Engineer: How does an antibody grip a site where charged arginines sit beside hydrophobic side chains and a glycine-rich loop? The target is a bacterial methylated-DNA-[protein]-cysteine S-methyltransferase DNA binding domain-containing protein.

Target: MTTGDHSPFTAQVLAVLRSIPRGRVLSYGDVAALSGSPRAARQVVRILSTMSTRYNLPWHRVIGKDGAIRLPRGGGYEEQEAELRSEGVEVAEGKVDLVRFRADMEEVQIRSQGIQNR

Starting antibody Fv: VH: EVQLVESGGGVVQPGRSLRLSCAASGFTFSDYNMHWVRQAPGKGPEWVAVISAGRGTTHSADSVKGRFTISRDNSFNTLYLQMNSLGPEDTAVYYCARDAGDGSVPSLNLNFDFWGQGTLVTVSS VL: QSVLTQPPSVSGAPGQRVTISCTGSSSNIGADYDVHWYQQLPGRAPKLLIFDDDERPSGVPDRFSGSKSGTSASLAITGLQTEDEAYYYCQSLDGSSLDWVFGGGTKVTVL

A model of the two together, with the target as the first chain:
């Protein structure tokens, strides 16, 4: 994986996203914070919306800070729900229980640093 | 040069059906969520329906639910809207619109980055 | 009525600044959903003008700018030109219905 043509923030966002374990979730804000810019959740959304296919990113593991799926019906909601459930994450009325399913941010940070050092 | 060209509009009596088509070119159609958006005379746009790129999941506005069905044929780069039980309130220009995301990835930034020129549907007795 | 509320018209002389408000609620703009703006010239389809609250597509002049605060958004046009005479619509997502929602539109008249 090469991120040489991306800003340092974008490169870190890609690394953080790839470091979210299967069956766990982070919020858009969590990803921004781990990527060094805690106020940049909107930029995380843009990266997911424009780069996920090309870089095969686990976009389904990123949700709203309340555990809510924020995608519209017919516009990603059903796909996110199905992908999360296939990983063993419970989704009830469009919400994930963050006590049970939020990824350990320290663990993700460590894993993301390993990706960046390659 | 993204192009979206709608067809199938016309004048119909209340209670009748119409099927709209939208021919797409200039982009990988199968990668994008696609929408129908309508605009009644003198009014703002109203979102009608979406079909996802991946699984072909559909969702429609409450105002048309049960009467309108969105579908797509990725082999022919064509989007469809089957409109049943039409009433006067369905009179509008119907636009085919492309979702701005890359279609295989949902986004909170969903806007309509390209629109066709529209096809007029008039429901009149 | 439209889910997002816009004034029906605004006007300005060439070179002036005009603003168009877009008022939503806690379930859409107030739930931190982005606001997008479209310009519709007479007889034409809408065209994306501003996306993600304040971003401009390629080819849109920087005299168009967007902002968002609380449950409202605003489109500003500085250096108003005669070609800016058009209808302008805001659009967002509604978090309770999970639908795409539009404003009713604002006609900009150049005096």
């Amino acid at each position: 994986m090469t991120t040489g043509d991306h800003s340092p923030f974008t490169a870190q966002v890609l690394a953080v996203l790839r470091s979210i374990p299967r069956g766990r979730v982070l919020s858009y804000g969590d990803v921004a914070a781990l990527s060094g810019s805690p106020r940049a959740a909107r930029q995380v959304v843009r990266i997911l919306s424009t780069m996920s296919t090309r870089y095969n990113l686990p976009w389904h593991r990123v949700i709203g800070k309340d555990g809510a799926i924020r995608l519209p019906r017919g516009g990603g909601y059903e796909e996110q729900e199905a992908e999360l459930r296939s990983e063993g994450v419970e989704v009830a009325e469009g919400k994930v229980d963050l006590v049970r399913f939020r990824a350990d941010m320290e663990e993700v940070q460590i894993r993301s640093q390993g990706i960046q050092n390659r | 040069e993204v192009q979206l060209v709608e067809s199938g509009g016309g004048v119909v009596q209340p209670g009748r059906s119409l099927r709209l088509s939208c021919a797409a070119s200039g982009f990988t159609f199968s990668d994008y969520n696609m929408h129908w958006v309508r605009q009644a005379p003198g009014k703002g746009p109203e979102w009608v329906a979406v079909i996802s790129a991946g699984r072909g999941t559909t969702h429609s506005a409450d105002s048309v639910k049960g009467r309108f069905t969105i579908s797509r044929d990725n082999s022919f780069n064509t989007l469809y809207l089957q409109m049943n039980s039409l009433g006067p309130e369905d009179t509008a220009v119907y636009y085919c619109a492309r979702d701005a995301g890359d279609g295989s990835v949902p986004s909170l930034n969903l806007n309509f980055d390209f629109w066709g020129q529209g096809t007029l549907v008039t429901v009149s007795s | 009525q439209s889910v997002l509320t816009q004034p029906p018209s605004v006007s300005g002389a060439p070179g002036q600044r005009v603003t168009i408000s877009c008022t939503g609620s806690s379930s859409n703009i107030g739930a931190d959903y982005d606001v997008h703006w479209y310009q519709q010239l007479p007889g034409r389809a809408p065209k994306l003008l501003i996306f993600d609250d304040d971003e401009r597509p390629s080819g849109v002049p920087d005299r168009f700018s967007g902002s968002k605060s609380g449950t409202s958004a605003s489109l500003a046009i500085t250096g108003l030109q005669t070609e800016d005479e058009a209808y302008y619509y805001c659009q967002s997502l509604d978090g309770s219905s999970l639908d795409w929602v539009f404003g009713g539109g604002t006609k900009v008249t150049v005096l």

Analyst: All structures and binding outcomes here are computed predictions, not measurements. H: and L: mark the heavy and light chains, each numbered sequentially; unprefixed residues are the target's. Initially, CDR-H3 lies against Y28, V45, W59 and L71, while CDR-L2 carboxylates pair with R42 and R46.

Engineer: H:N33 grazes G74 and G75, H:S107 grazes S49 and L71, and L:D54 salt-bridges R42. Should I expect H:N33->E + H:S107->L + L:D54->Q to boost binding?

Analyst: No, expect a steep decline. The model cannot place this design reliably, so contacts offer no explanation.

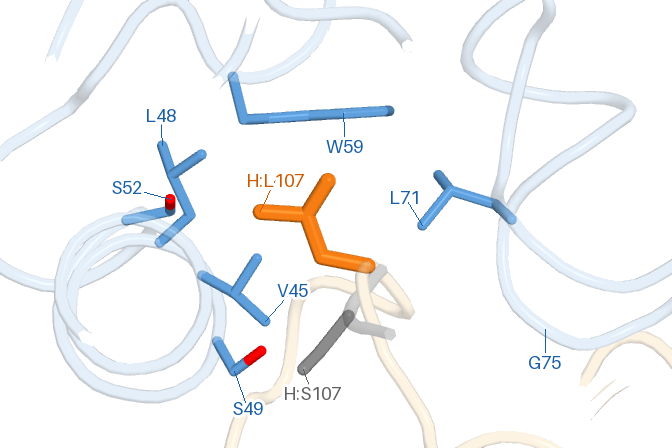
H:S107->L near S49, W59 and L71, with the old side chain gray, the new orange and target residues blue. In every panel, a dashed line is a polar contact in that particular model; the text follows the consensus of the predictions, so the two can differ.

Engineer: H:N33->Y + H:L108->Q + L:D99->N changes that same asparagine, a leucine against Y28, V45 and R70, and an aspartate without steady contact. Stronger or weaker?

Analyst: Stronger, as predicted against the start, making it the best design so far. H:Y33 rests on G75, H:Q108 hydrogen-bonds Y28 and meets V45 and L71, and L:N99 brushes R73. Either heavy-chain gain could contribute.

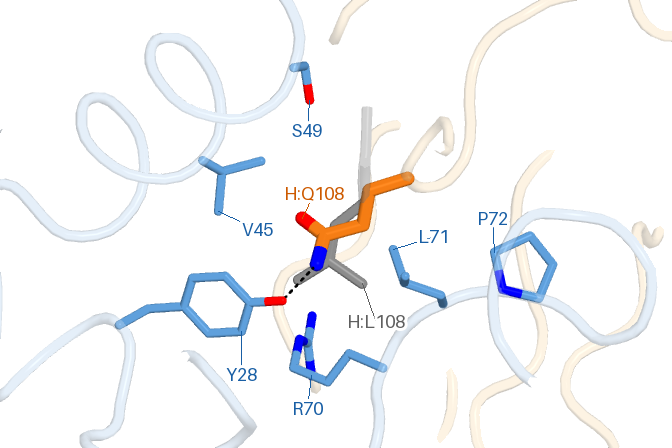
H:L108->Q near Y28, V45 and L71.

Engineer: Does replacing those three residues, through H:Y33->N + H:Q108->E + L:N99->D, bring stronger binding?

Analyst: No; predicted binding roughly matches the best design so far, which stays. The reverted residues make little contact, but H:E108 salt-bridges R42 and R70, perhaps compensating. Only H:108 now differs from the start, suggesting that glutamate suits it better than leucine.

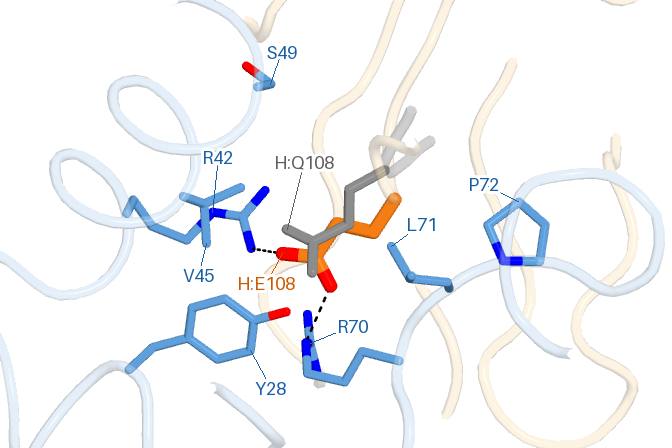
H:Q108->E near R42, V45 and R70.

Engineer: H:D102 has no steady partner, and H:Q108 bonds to Y28. True or false: H:D102->N + H:Q108->F weakens binding.

Analyst: False, predicted binding strengthens, and both substitutions carry forward. H:F108 nestles among Y28, L48, S49, W59 and L71, while H:N102 stays unengaged. The ring probably fills this largely hydrophobic pocket better, though removing a charge may also matter.

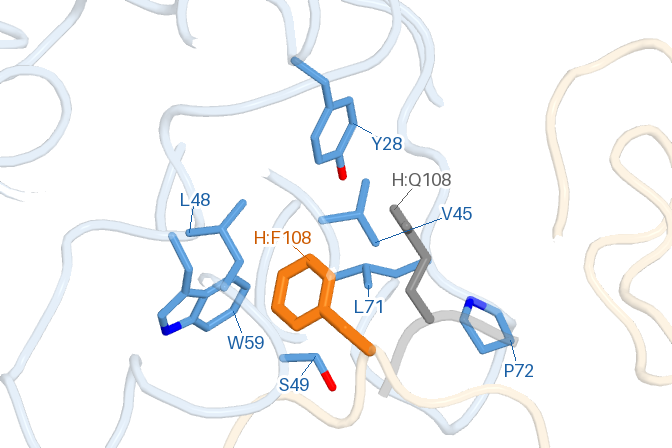
H:Q108->F among Y28, L48, W59 and L71.

Engineer: H:S104 grazes T53, H:F108 occupies that pocket, and L:W100 lies against P72. Your verdict on H:S104->T + H:F108->D + L:W100->R: tighter, looser or the same?

Analyst: Much looser in the model. H:T104 hydrogen-bonds T53 and H:D108 pairs with R70, but the pocket empties, L:R100 only skims P72, and H:L110 leaves it. The polar gains apparently cannot replace the lost packing.

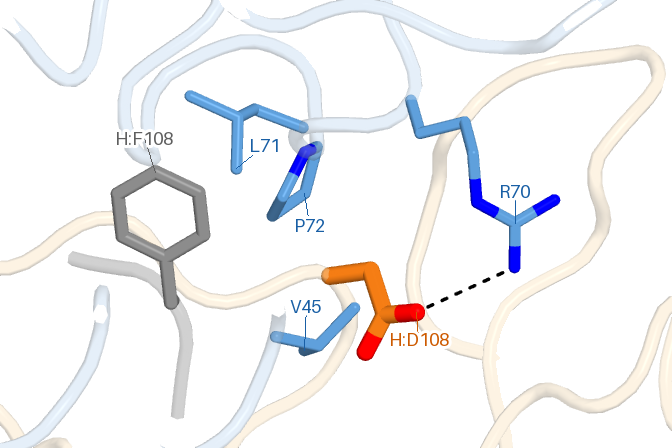
H:F108->D near V45, R70 and L71, with the old binder laid onto the new pose.

Engineer: H:Y33 covers G75, L:D53 salt-bridges R42, and L:L93 meets P72. Is H:Y33->H + L:D53->Y + L:L93->M favourable or unfavourable?

Analyst: Unfavourable, by prediction. L:M93 still reaches P72, but H:H33 loses G75 and L:Y53 merely brushes R42, so those two are the likelier causes.

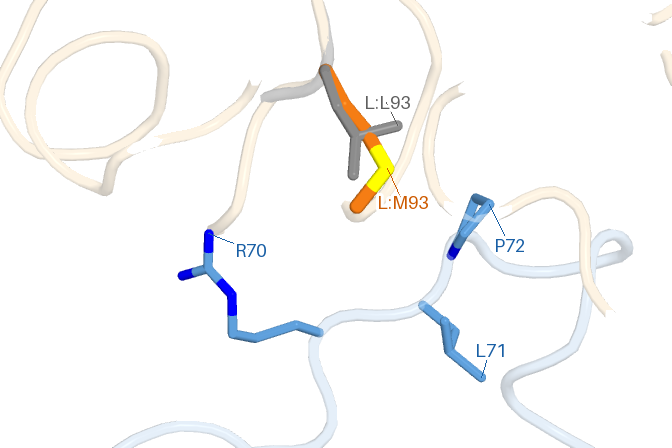
L:L93->M near R70, L71 and P72.

Engineer: H:P106 sits against W59 and L71, L:Y33 holds R70 by packing and a hydrogen bond to its backbone, and L:D34 salt-bridges R42. Should I expect a boost from H:P106->I + L:Y33->N + L:D34->E?

Analyst: No, expect a large decline. No dependable arrangement emerges, so blaming lost proline rigidity or tyrosine packing remains conjecture.

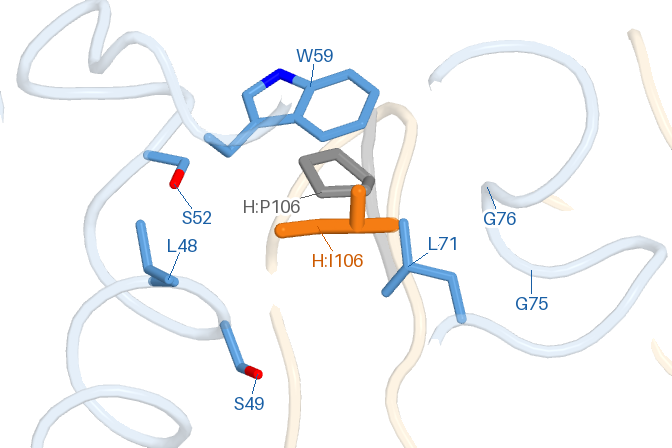
H:P106->I near W59, L71 and G76.

Engineer: In CDR-L3, L:L93 touches P72, and L:L98 spans P72, R73 and Y77. Pick the word for L:L93->E + L:L98->F: stronger or weaker?

Analyst: Far weaker, the model says. L:F98 preserves the leucine's contacts, but L:E93 hardly reaches R70 or P72, while H:L110 loses P72 and H:T57 loses E78. A charge probably fits poorly in the nonpolar cluster around P72.

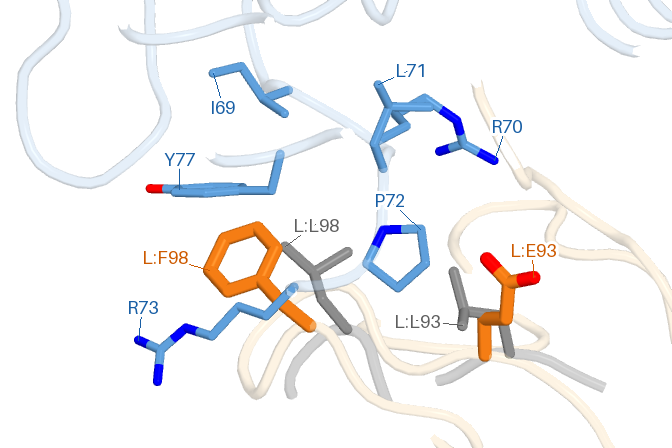
L:L93->E + L:L98->F near P72, R73 and Y77.

Engineer: H:F108 fills its pocket, while L:D32 grazes R70. Does H:F108->S + L:D32->S improve on the best design so far?

Analyst: No, predicted binding weakens. L:S32 still grazes R70, and H:S108 only skims V45 and P72. Serine seems too small for the space.

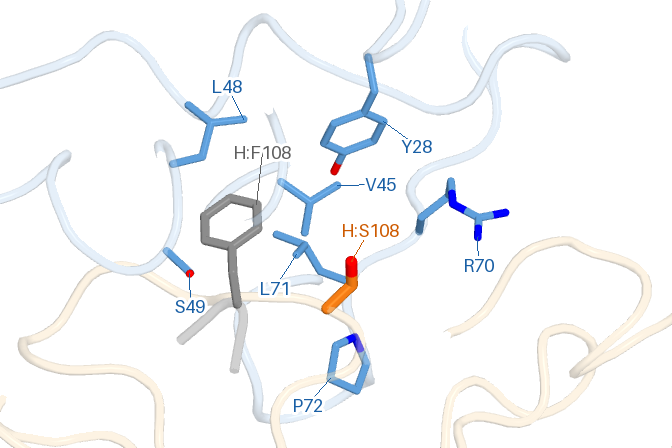
H:F108->S near V45, L48 and L71.

Engineer: H:V105 lightly touches T53. True or false: H:V105->F + H:F108->D, again replacing the pocket's ring, weakens binding.

Analyst: True, it is predicted to weaken. H:F105 spreads over S52, T53 and W59, and H:D108 salt-bridges R70. A ring added nearby apparently cannot make up for the vacated pocket.

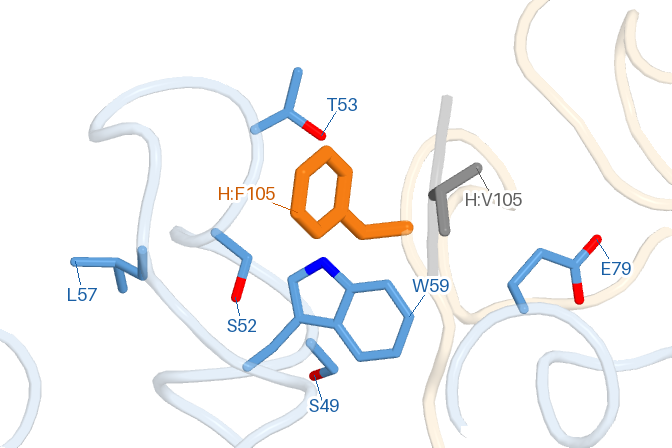
H:V105->F near S52, T53 and W59.

Engineer: H:T58 brushes G74, H:H59 leans on R73, and H:N109 hydrogen-bonds S49. Give a verdict on H:T58->N + H:H59->T + H:N109->T: tighter, looser or the same?

Analyst: Looser, as modelled. H:T59 meets R73 and G74, and L:E55 gains a salt bridge to R46, but H:N58 disengages and H:T109 loses the S49 bond. That bond may depend on asparagine's longer reach.

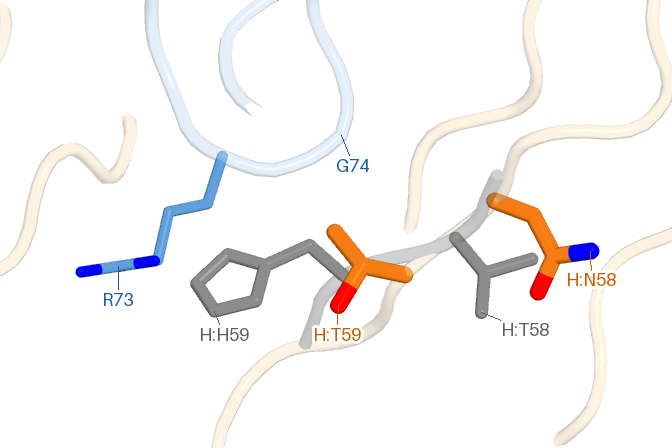
H:T58->N + H:H59->T near R73 and G74.

Engineer: H:G54 lacks steady contact, H:S104 grazes T53, and L:S97 grazes R73. Is H:G54->R + H:S104->P + L:S97->T favourable or unfavourable?

Analyst: Favourable in the prediction, and this becomes the best design so far. H:P104 settles against T53, while the other two gain no contacts. Proline may also steady CDR-H3, although its contribution is not isolated.

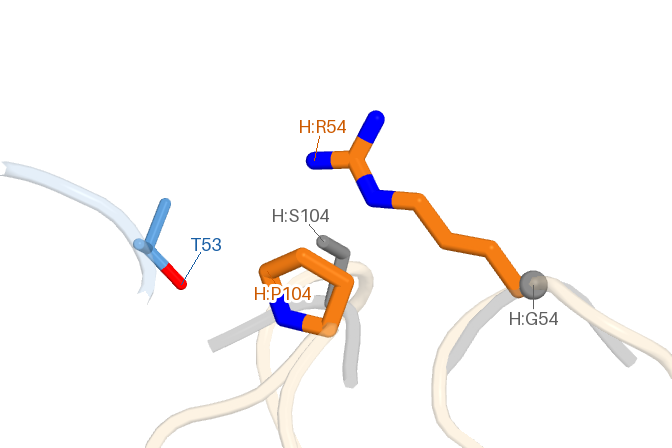
H:G54->R + H:S104->P, shown with T53.

Engineer: Framework L:F51 has no steady partner, L:D52 salt-bridges R46 and bonds through its backbone to R42, and L:W100 covers P72. Should L:F51->H + L:D52->L + L:W100->L boost binding?

Analyst: No, expect a sharp drop. L:H51 stays unengaged, L:L52 makes backbone hydrogen bonds to both arginines but forfeits the salt bridge, and L:L100 misses P72. Some CDR-H3 contacts also shift. Losing both charge pairing and the broad ring plausibly explains it.

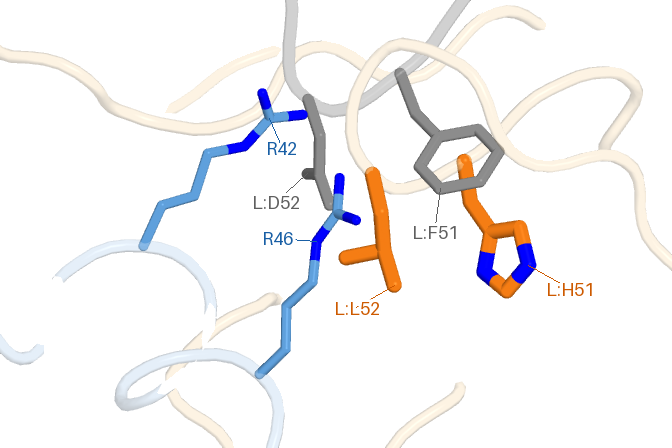
L:F51->H + L:D52->L near R42 and R46.

Engineer: H:S107 now shares a backbone hydrogen bond with G75, H:F108 fills the pocket, and L:D54 just brushes R42. With H:S107->N + H:F108->Y + L:D54->I, stronger or weaker?

Analyst: Neither; predicted binding is about equal, so nothing is kept. H:N107 retains the backbone bond, H:Y108 occupies much the same pocket, and L:I54 has no steady contact. Either ring seems acceptable.

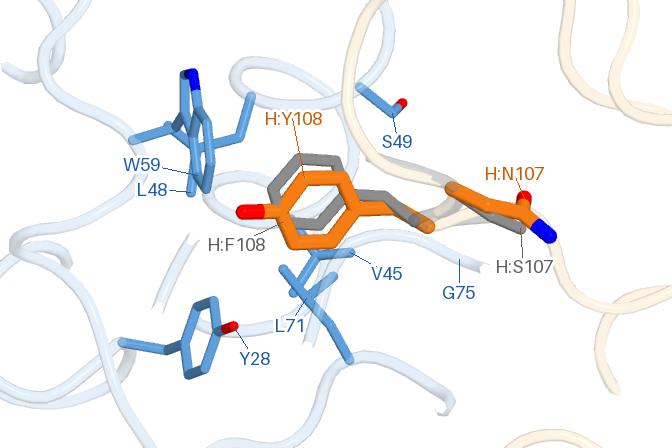
H:S107->N + H:F108->Y near Y28, L48, L71 and G75.

Engineer: H:Y33 rests on G75, H:P104 on T53, and L:L98 on P72, R73 and Y77. Does H:Y33->S + H:P104->T + L:L98->K bring stronger binding?

Analyst: No, modelled binding weakens. L:K98 keeps those contacts and adds a hydrogen bond to the I69 backbone. However, H:S33 and H:T104 lose their packing, and CDR-H3's bonds to G75 and S49 vanish, which points toward the heavy-chain substitutions.

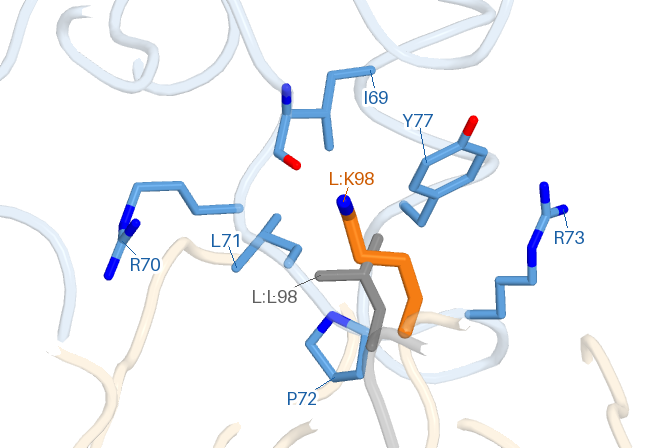
L:L98->K near I69, P72, R73 and Y77.

Engineer: L:D34 salt-bridges R42, L:D54 skims it, and L:L93 meets P72. True or false: L:D34->E + L:D54->E + L:L93->I weakens binding.

Analyst: False; predicted binding barely shifts, and the best design so far stands. The R42 salt bridge passes to L:E54, and L:I93 still meets P72, so the chemistry looks conserved.

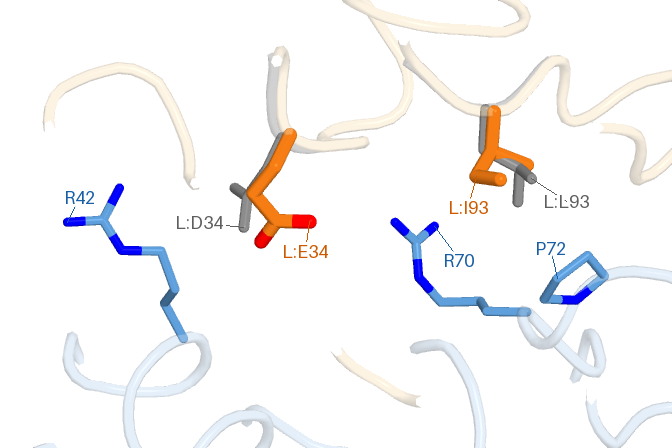
L:D34->E + L:L93->I near R42, R70 and P72.

Engineer: H:N102 brushes S49, H:F108 sits in the pocket, and L:L93 adjoins P72. Is H:N102->T + H:F108->S + L:L93->K tighter, looser or the same?

Analyst: Far looser by prediction, with no trustworthy placement to inspect. Emptying the pocket and putting a charge beside P72 would fit earlier losses, but that is inference.

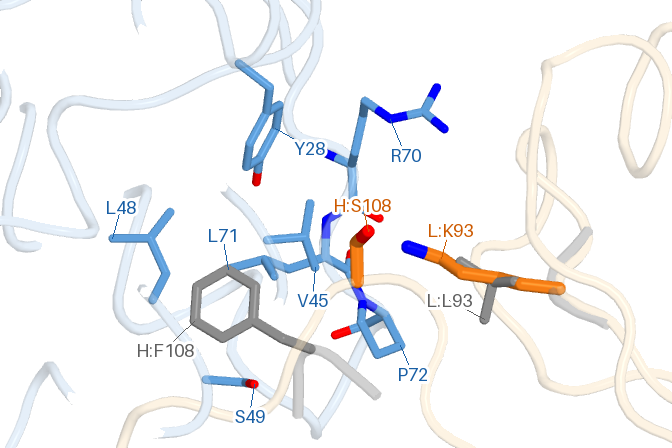
H:F108->S + L:L93->K near V45, L71 and P72, with the variant laid onto the earlier design's pose.

Engineer: Which design comes out best overall?

Analyst: The one carrying H:N33->Y + H:G54->R + H:D102->N + H:S104->P + H:L108->F + L:S97->T + L:D99->N. It has a confidently modelled interface and is predicted to bind far better than the start.

Its sequence: VH: EVQLVESGGGVVQPGRSLRLSCAASGFTFSDYYMHWVRQAPGKGPEWVAVISARRGTTHSADSVKGRFTISRDNSFNTLYLQMNSLGPEDTAVYYCARDAGNGPVPSFNLNFDFWGQGTLVTVSS VL: QSVLTQPPSVSGAPGQRVTISCTGSSSNIGADYDVHWYQQLPGRAPKLLIFDDDERPSGVPDRFSGSKSGTSASLAITGLQTEDEAYYYCQSLDGSTLNWVFGGGTKVTVL

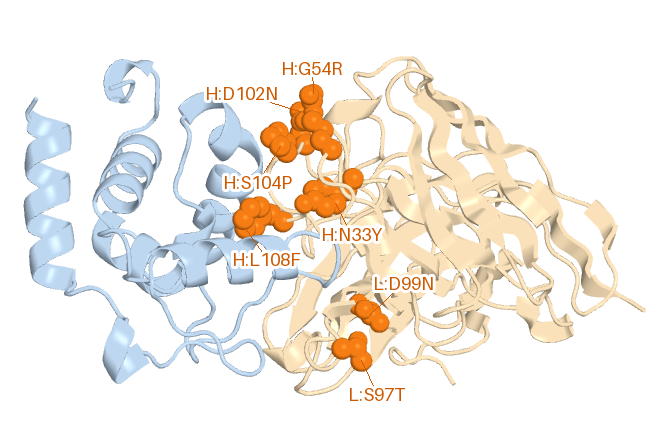
The final complex, with the target pale blue, the binder pale orange and side chains that differ from the start as orange spheres.

Engineer: What does this target want from a binder?

Analyst: The predictions favor phenylalanine or tyrosine at H:108, in the pocket lined by V45, L48 and L71. They favor nonpolar side chains around P72, supplied by L:L93, L:W100 and H:L110, and carboxylates facing R42 and R46, supplied by L:D34 and L:D52. Supporting contacts include H:Y33 on G75, H:P104 on T53, H:P106 on W59, H:N109 with S49, L:Y33 with R70 and L:L98 along P72, R73 and Y77.

They disfavor short polar residues at H:108, charges at L:93, replacing L:W100, and removing salt bridges without a substitute. Because the substitutions come in groups, these preferences for individual positions remain inferences.